Nanobody design against an HTH luxR-type domain-containing protein

The target was an HTH luxR-type domain-containing protein from Actinomycetes.

Target sequence, possibly a single domain: MASDEPTAWAGTDLRILALLAEGHTVDAIARHVGLSVRTVRRRLRVVADRLGVETTIESVVHAVRAGLI

Starting nanobody, numbered sequentially along the chain: EVQLVESGGGLVQAGGSLRLSCAASGSISSVDAVGWYRQAPGKQRVVVASIYSSGETFYSNSVKGRFTISRDNAKNTVYLQMNSLKPEDTAVYYCWLVSPSRRQYWGQGTQVTVSS

A model of the two together, with the target as the first chain:
């Protein structure tokens, strides 16, 4: 069994990043995941802070390279 | 399932060095990513360094030039060499691995404390 899934990579955040990688807008992503646009943007800021990067694109690149998406 | 066990943490004075090790219970040669995260009290767990399946490495800006990630596939071990340590490097350091099936594995963490 994998260790407890730590809060570092929530499944919703990975879903948001995957949808960005597919070219969806934040508005469309919010609808897909059942969250407000504001909440999606806040989650993306937290993800970028986690990675020590400044842009959402850098977050997507990390997730793809790490095989998370 | 993969188990990860960190070692090498401890107390060190600013400017000093530590080497962290992470032993994996299975082969790490084919994984999508291995790396290190850290978590300071009251803060979220953040990336420190990673090695991707491509062989490319990533370092957070706060550690570039001071920390080096490496791996020994024969020993299924990932290392983090930490030089020029600063008090802000104080945290629990976690080993992290992503399998080809997109499953994430975490170690238990090892404490690093850097005193001024």
């Amino acid at each position: 069994m994998a260790s407890d899934e730590p809060t570092a990579w929530a499944g919703t955040d990975l879903r948001i990043l995957a949808l960005l990688a597919e070219g969806h807008t934040v508005d469309a992503i919010a609808r897909h995941v059942g969250l407000s646009v504001r909440t999606v943007r806040r989650r993306l800021r937290v993800v970028a802070d986690r990675l020590g990067v400044e842009t959402t694109i850098e977050s997507v690149v990390h997730a793809v390279r790490a095989g998370l998406i | 399932e993969v188990q990860l066990v960190e070692s090498g943490g401890g107390l060190v004075q600013a400017g000093g060095s530590l080497r962290l090790s992470c032993a994996a219970s299975g082969s790490i040669s084919s994984v999508d990513a291995v790396g290190w995260y850290r978590q300071a009290p009251g803060k979220q767990r953040v990336v420190v360094a990673s090695i991707y399946s491509s062989g490319e490495t990533f370092y957070s800006n706060s550690v570039k030039g001071r920390f080096t990630i490496s791996r020994d596939n024969a020993k299924n071990t990932v290392y983090l060499q930490m030089n020029s340590l600063k008090p802000e490097d104080t945290a629990v350091y976690y080993c992290w691995l992503v399998s080809p099936s997109r499953r994430q594995y975490w170690g238990q963490g090892t404490q690093v404390t850097v005193s001024s």

All structures and effects on binding were computed with a model rather than measured.

The first step, Y105D in the binder's CDR3, left predicted binding about the same. Tyr105 had rested against target Ala2, whereas the shorter, charged aspartate found no lasting partner. Binder Arg45 gained contact with target Pro6, while binder Glu1 and Trp96 lost target Met1 and Leu68, respectively. Contacts with the very start of the target chain seemed dispensable. The starting design remained the baseline.

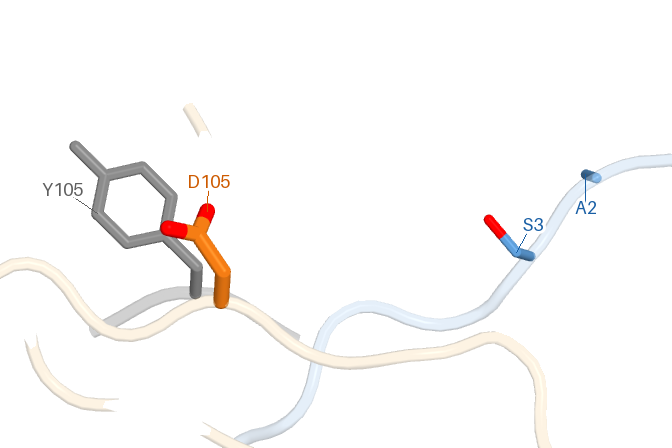
Y105D near target Ala2 and Ser3, with the old side chain in gray, the new one in orange and target residues in blue. Throughout, dashed lines are the polar contacts of just the one model drawn; the description keeps to bonds found in a majority of the models.

W96L, also in CDR3, underperformed in silico and was dropped. In the baseline, Trp96 lay against target Leu68, but with leucine the model could not place the binder with confidence. Leucine is hydrophobic too, so the result suggested that the position needed something more, perhaps the breadth of the indole ring.

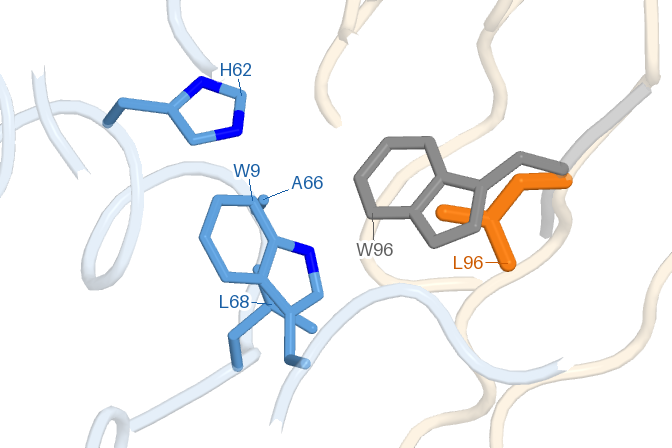
W96L with target Trp9, His62, Ala66 and Leu68.

With V98E in CDR3, the design was about as likely to bind as the baseline, by the model. Val98 had made a nonpolar contact with target Leu68, an unpromising neighbor for a carboxylate. The variant's placement was uncertain, so the contacts could not explain why the charge was tolerated. Valine stayed.

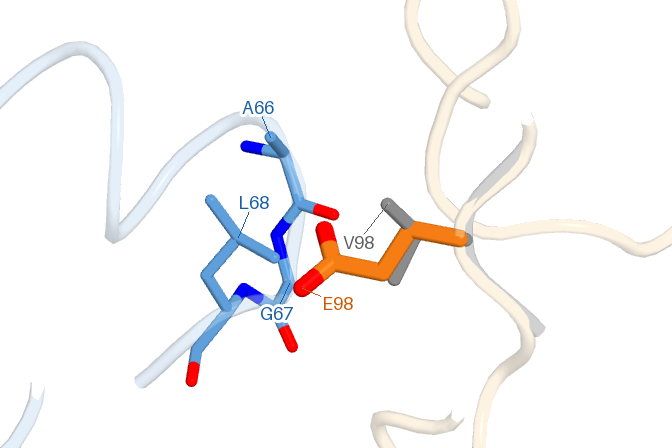
V98E laid onto the baseline pose, beside target Ala66, Gly67 and Leu68.

The next CDR3 edit, R103Y, made little difference to predicted binding. Arg103 had only grazed target Met1, and tyrosine formed no consistent contact with the target. Binder Glu1 again lost target Met1 without evident cost, a further sign that this end of the target contributed little. The baseline was unchanged.

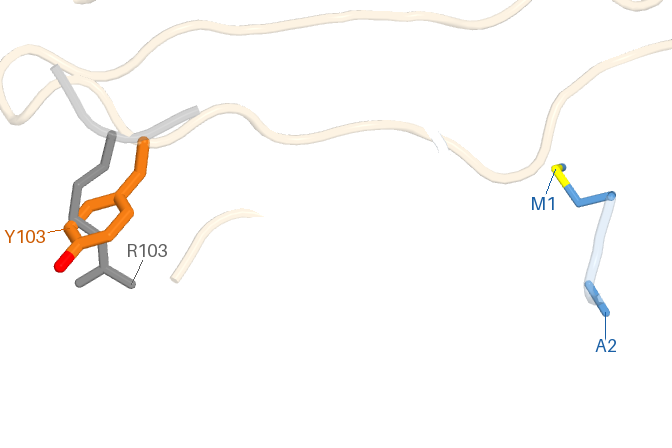
R103Y near target Met1 and Ala2.

R102F, one position earlier in CDR3, gave a poorer predicted binder and was set aside. Arg102 had leaned on Ile69, the last residue of the target sequence. Arginine can lay its flexible hydrocarbon stem against such a side chain while leaving its charged tip in water, which a rigid phenyl ring may have been unable to imitate. The variant had no reliable pose in which to check this.

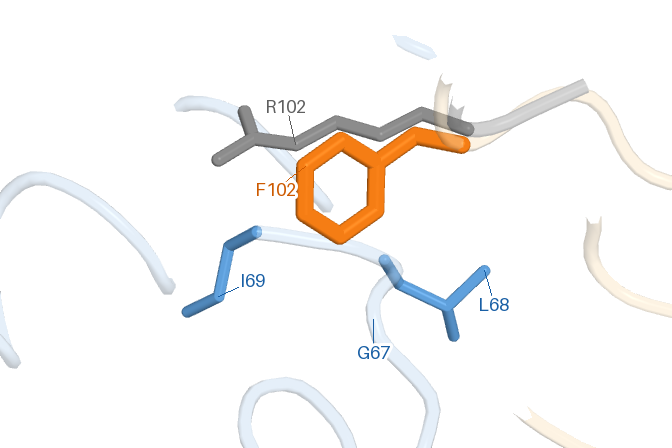
R102F superimposed on the baseline pose, with target Gly67, Leu68 and Ile69.

Q104I in CDR3 weakened predicted binding. Gln104 had fitted against target Trp9 and Leu68, and after the edit the model settled on no clear arrangement of the complex. Although those hydrophobic neighbors might seem to suit isoleucine, the site may have depended on glutamine's longer reach or polar amide. Glutamine was retained.

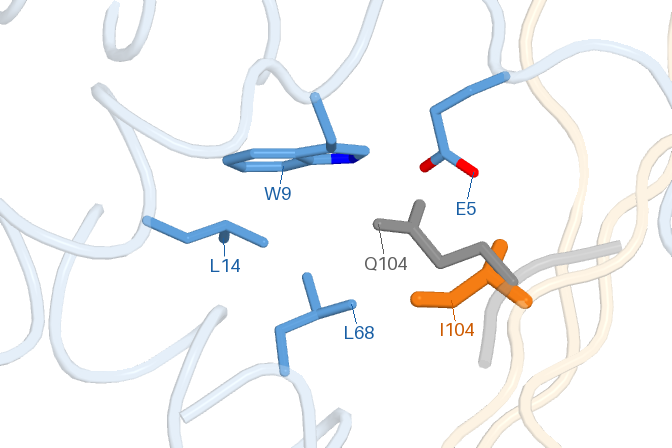
Q104I laid onto the baseline pose, among target Glu5, Trp9, Leu14 and Leu68.

The following step, R102T, made the design less likely to bind, by the model, and was not kept. Threonine is short and branches close to the backbone, so it plausibly could not reach target Ile69 as binder Arg102 had. This remained an inference, because the variant's position on the target was poorly defined.

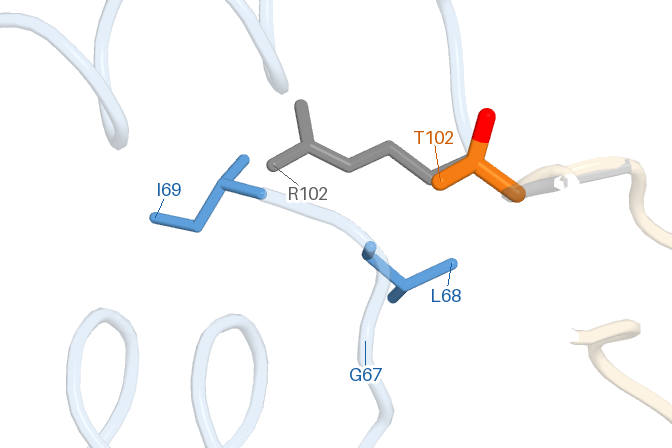
R102T overlaid on the baseline pose, next to target Gly67, Leu68 and Ile69.

D32N in CDR1 outperformed the baseline in silico. Asp32 had sat against target Gly67, and Asn32 preserved that contact while adding a hydrogen bond to the glycine's backbone. The two side chains are nearly the same shape, but asparagine is neutral and can donate a hydrogen bond to a backbone carbonyl, which a charged aspartate cannot. Removing negative charge near the target's C-terminus may also have helped. This design became the baseline.

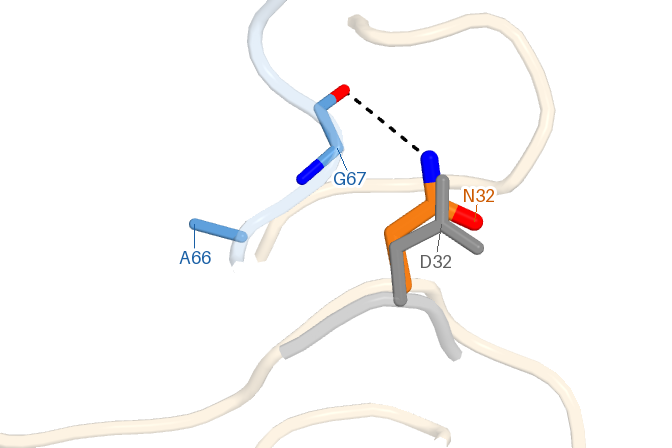
D32N beside target Ala66 and Gly67.

Adding F58Y in CDR2 produced a better predicted binder. In the baseline, Phe58 lay against target His62, whereas Tyr58 formed a hydrogen bond with the backbone of target Leu51. Tyrosine differs only by a hydroxyl, so the likely benefit was a polar anchor at the end of a target helix, gained without giving up the aromatic ring. The baseline now carried D32N and F58Y.

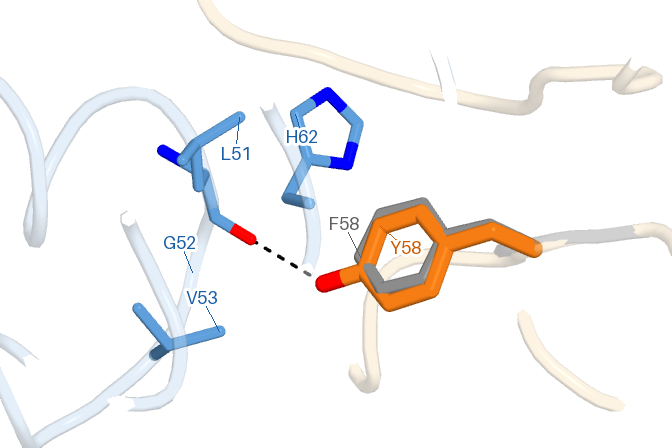
F58Y with target Leu51, Gly52, Val53 and His62.

After A33M in CDR1, predicted binding was far weaker. Ala33 had nestled against target Ala66, and methionine reached both that residue and target His62. Binder Arg102 gained a hydrogen bond to the backbone of target Gly67, but binder Asn32 lost its own bond to that backbone. The larger side chain probably crowded a close fit against the helix and disturbed its neighbor, outweighing the added contact. Alanine was kept.

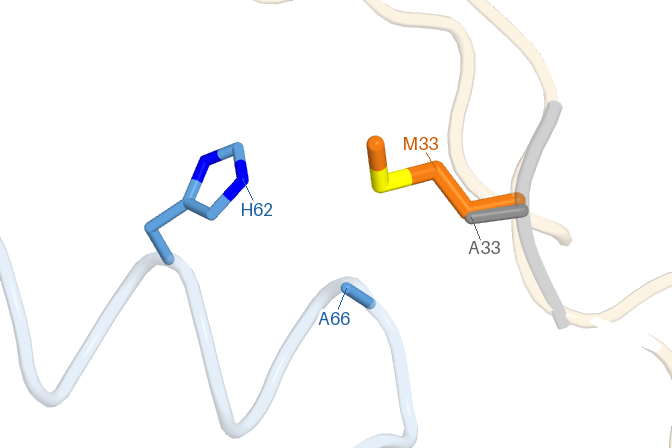
A33M facing target His62 and Ala66.

R102F, repeated on the baseline containing Asn32 and Tyr58, underperformed by a wide margin in silico. Binder Arg102 had still been in contact with target Ile69, and phenylalanine once more left the complex without a dependable pose. The gains in CDR1 and CDR2 evidently had not made this substitution tolerable, and it was discarded.

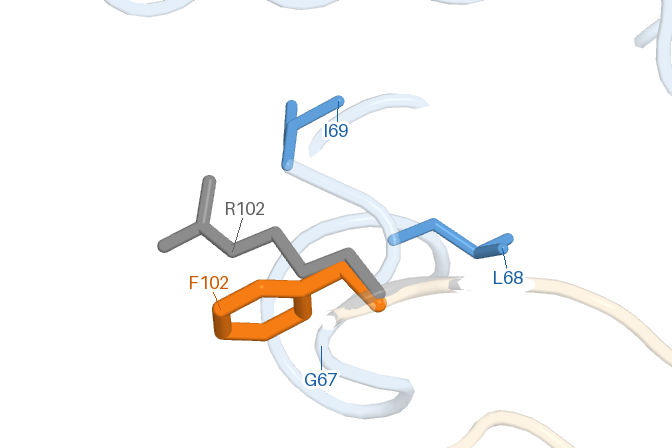
R102F laid onto the pose of the updated baseline, with target Gly67, Leu68 and Ile69.

R102G also yielded a poorer predicted binder. In place of arginine's contact with target Ile69, glycine only brushed target Gly67 and Leu68, and binder Trp106 lost contact with target Thr7. Aromatic, small polar and absent side chains had now all fallen short, which pointed to a need for arginine's length, its charge or both. Arg102 stayed in the baseline.

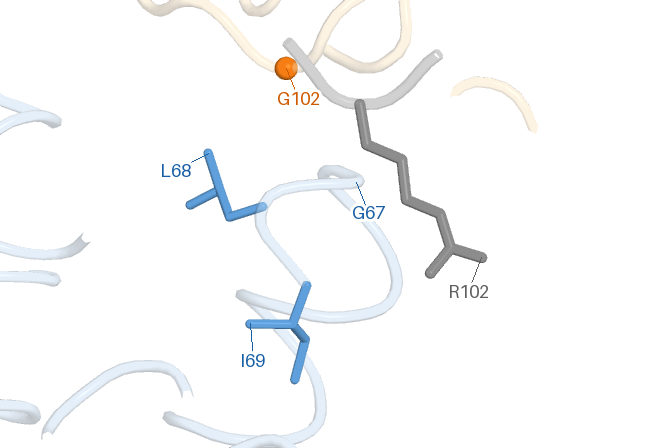
R102G alongside target Gly67, Leu68 and Ile69.

By the model, Q104L left the design far less likely to bind. Where Gln104 had fitted against target Trp9 and Leu68, Leu104 made a backbone-to-backbone hydrogen bond with Trp9, and the binder shifted on the target. Binder Val47 gained a main-chain hydrogen bond with target Gly52, and binder Trp96 met target His62. However, binder Tyr37 lost its hydrogen bond to target Trp9, and binder Gln44 lost its bonds to target Arg50 and the backbone of target Val46. Together with the isoleucine result, this suggested that glutamine helped hold an orientation that aliphatic replacements could not. The edit was rejected.

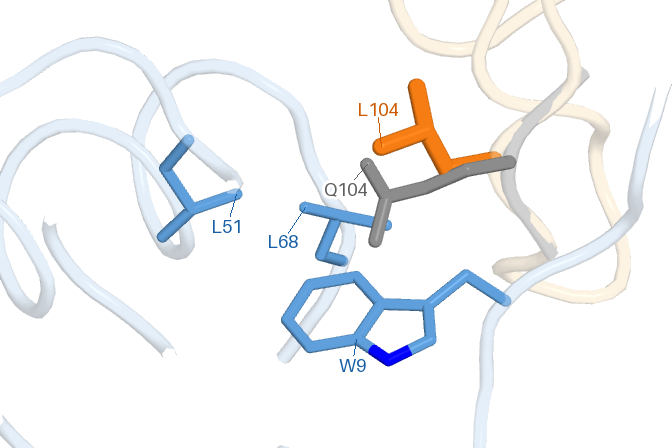
Q104L with the old binder laid onto the new pose, showing target Trp9, Leu51 and Leu68.

S50H in CDR2 strengthened predicted binding. Binder Ser50 had made only glancing contact with target His62, and His50 was similarly marginal against target Leu51. Binder Gln44 lost its hydrogen bond to the backbone of target Val46, and binder Tyr52 no longer lay closely against target His62. The imidazole may have filled spare room, but the contacts did not explain the gain. S50H joined D32N and F58Y in the baseline.

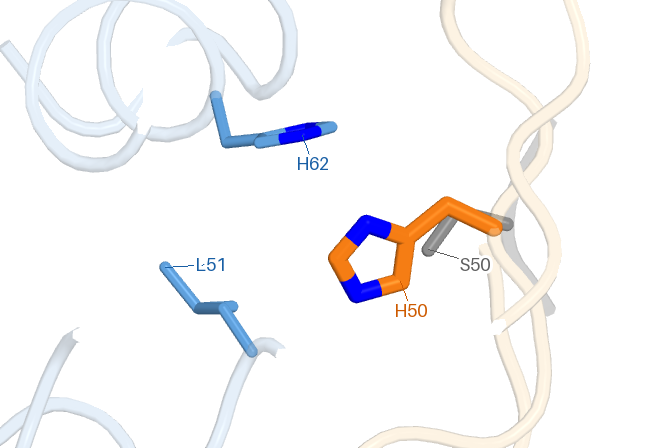
S50H near target Leu51 and His62.

The W96I variant was a far poorer predicted binder. In this baseline, Trp96 spanned target Trp9 and Ala66, while isoleucine scarcely reached Trp9. Binder Tyr37 gained contact with target Arg50 and binder Gln44 recovered its bond to the backbone of target Val46, but binder Arg102 lost contact with target Gly67. As with leucine, a smaller aliphatic group apparently could not cover the surface that the indole did. Tryptophan was retained.

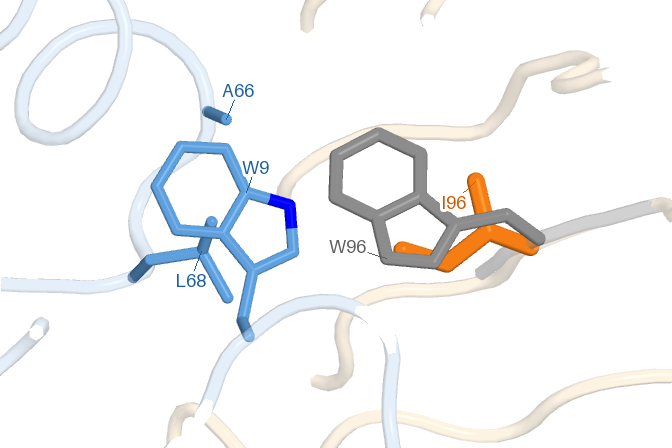
W96I among target Trp9, Ala66 and Leu68.

Y58F, which reversed the earlier edit at this CDR2 position, underperformed in silico. Both rings contacted target His62, but phenylalanine could not make the hydrogen bond to the backbone of target Leu51. Binder Arg102 also lost contact with target Gly67. The reversal supported the inference that the hydroxyl was useful, even with binder His50 present, and Tyr58 stayed.

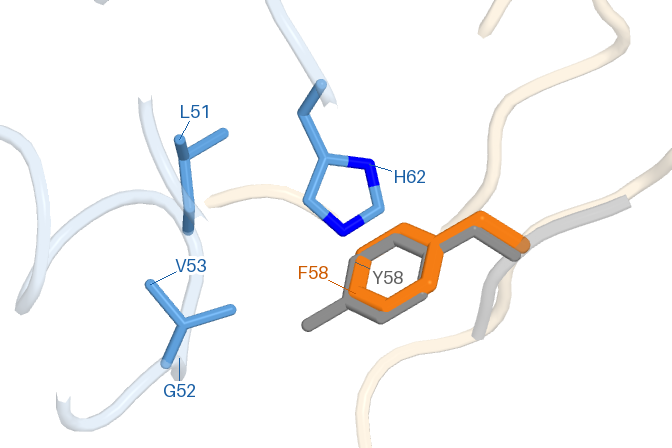
Y58F with target Leu51, Gly52, Val53 and His62.

The best design overall carried D32N, S50H and F58Y. It far outperformed the starting nanobody in silico, and its interface was predicted with confidence.

Final sequence: EVQLVESGGGLVQAGGSLRLSCAASGSISSVNAVGWYRQAPGKQRVVVAHIYSSGETYYSNSVKGRFTISRDNAKNTVYLQMNSLKPEDTAVYYCWLVSPSRRQYWGQGTQVTVSS

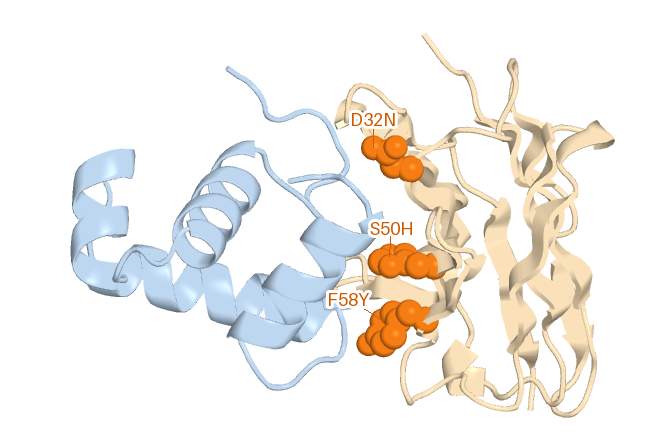
The whole final complex, with the target in pale blue, the binder in pale orange and the side chains changed by D32N, S50H and F58Y as orange spheres.

Against this target, the predictions favored a CDR3 that covered target Trp9 and the stretch from Ala66 to Ile69. That meant a broad aromatic tryptophan at binder position 96, a long, flexible arginine at 102 and a glutamine at 104, which in the final model contacted target Trp9 and Leu68 and hydrogen-bonded to the Trp9 backbone. In the other loops, they favored side chains able to bond to the target's backbone with little change in shape: binder Asn32 to target Gly67, and binder Tyr58 to target Leu51. A small alanine suited binder position 33, and histidine was preferred to serine at binder position 50 for reasons that stayed unclear.

Other modelled contacts were never tested by an edit of their own. In CDR2, Tyr52 hydrogen-bonded to target His62 and Glu56 formed a salt bridge with target Arg65. In the binder's framework, Tyr37 hydrogen-bonded to target Trp9, Trp106 lay against target Pro6 and Ala8, and Gln44, Val46 and Val47 engaged target Arg50.

The predictions disfavored added bulk at binder position 33, leucine or isoleucine at 96 or 104, and every replacement tried for Arg102. The edits at binder positions 98, 103 and 105 offered no predicted gain. A hydrophobic neighbor on the target was not reason enough to swap a long polar side chain for a nonpolar one.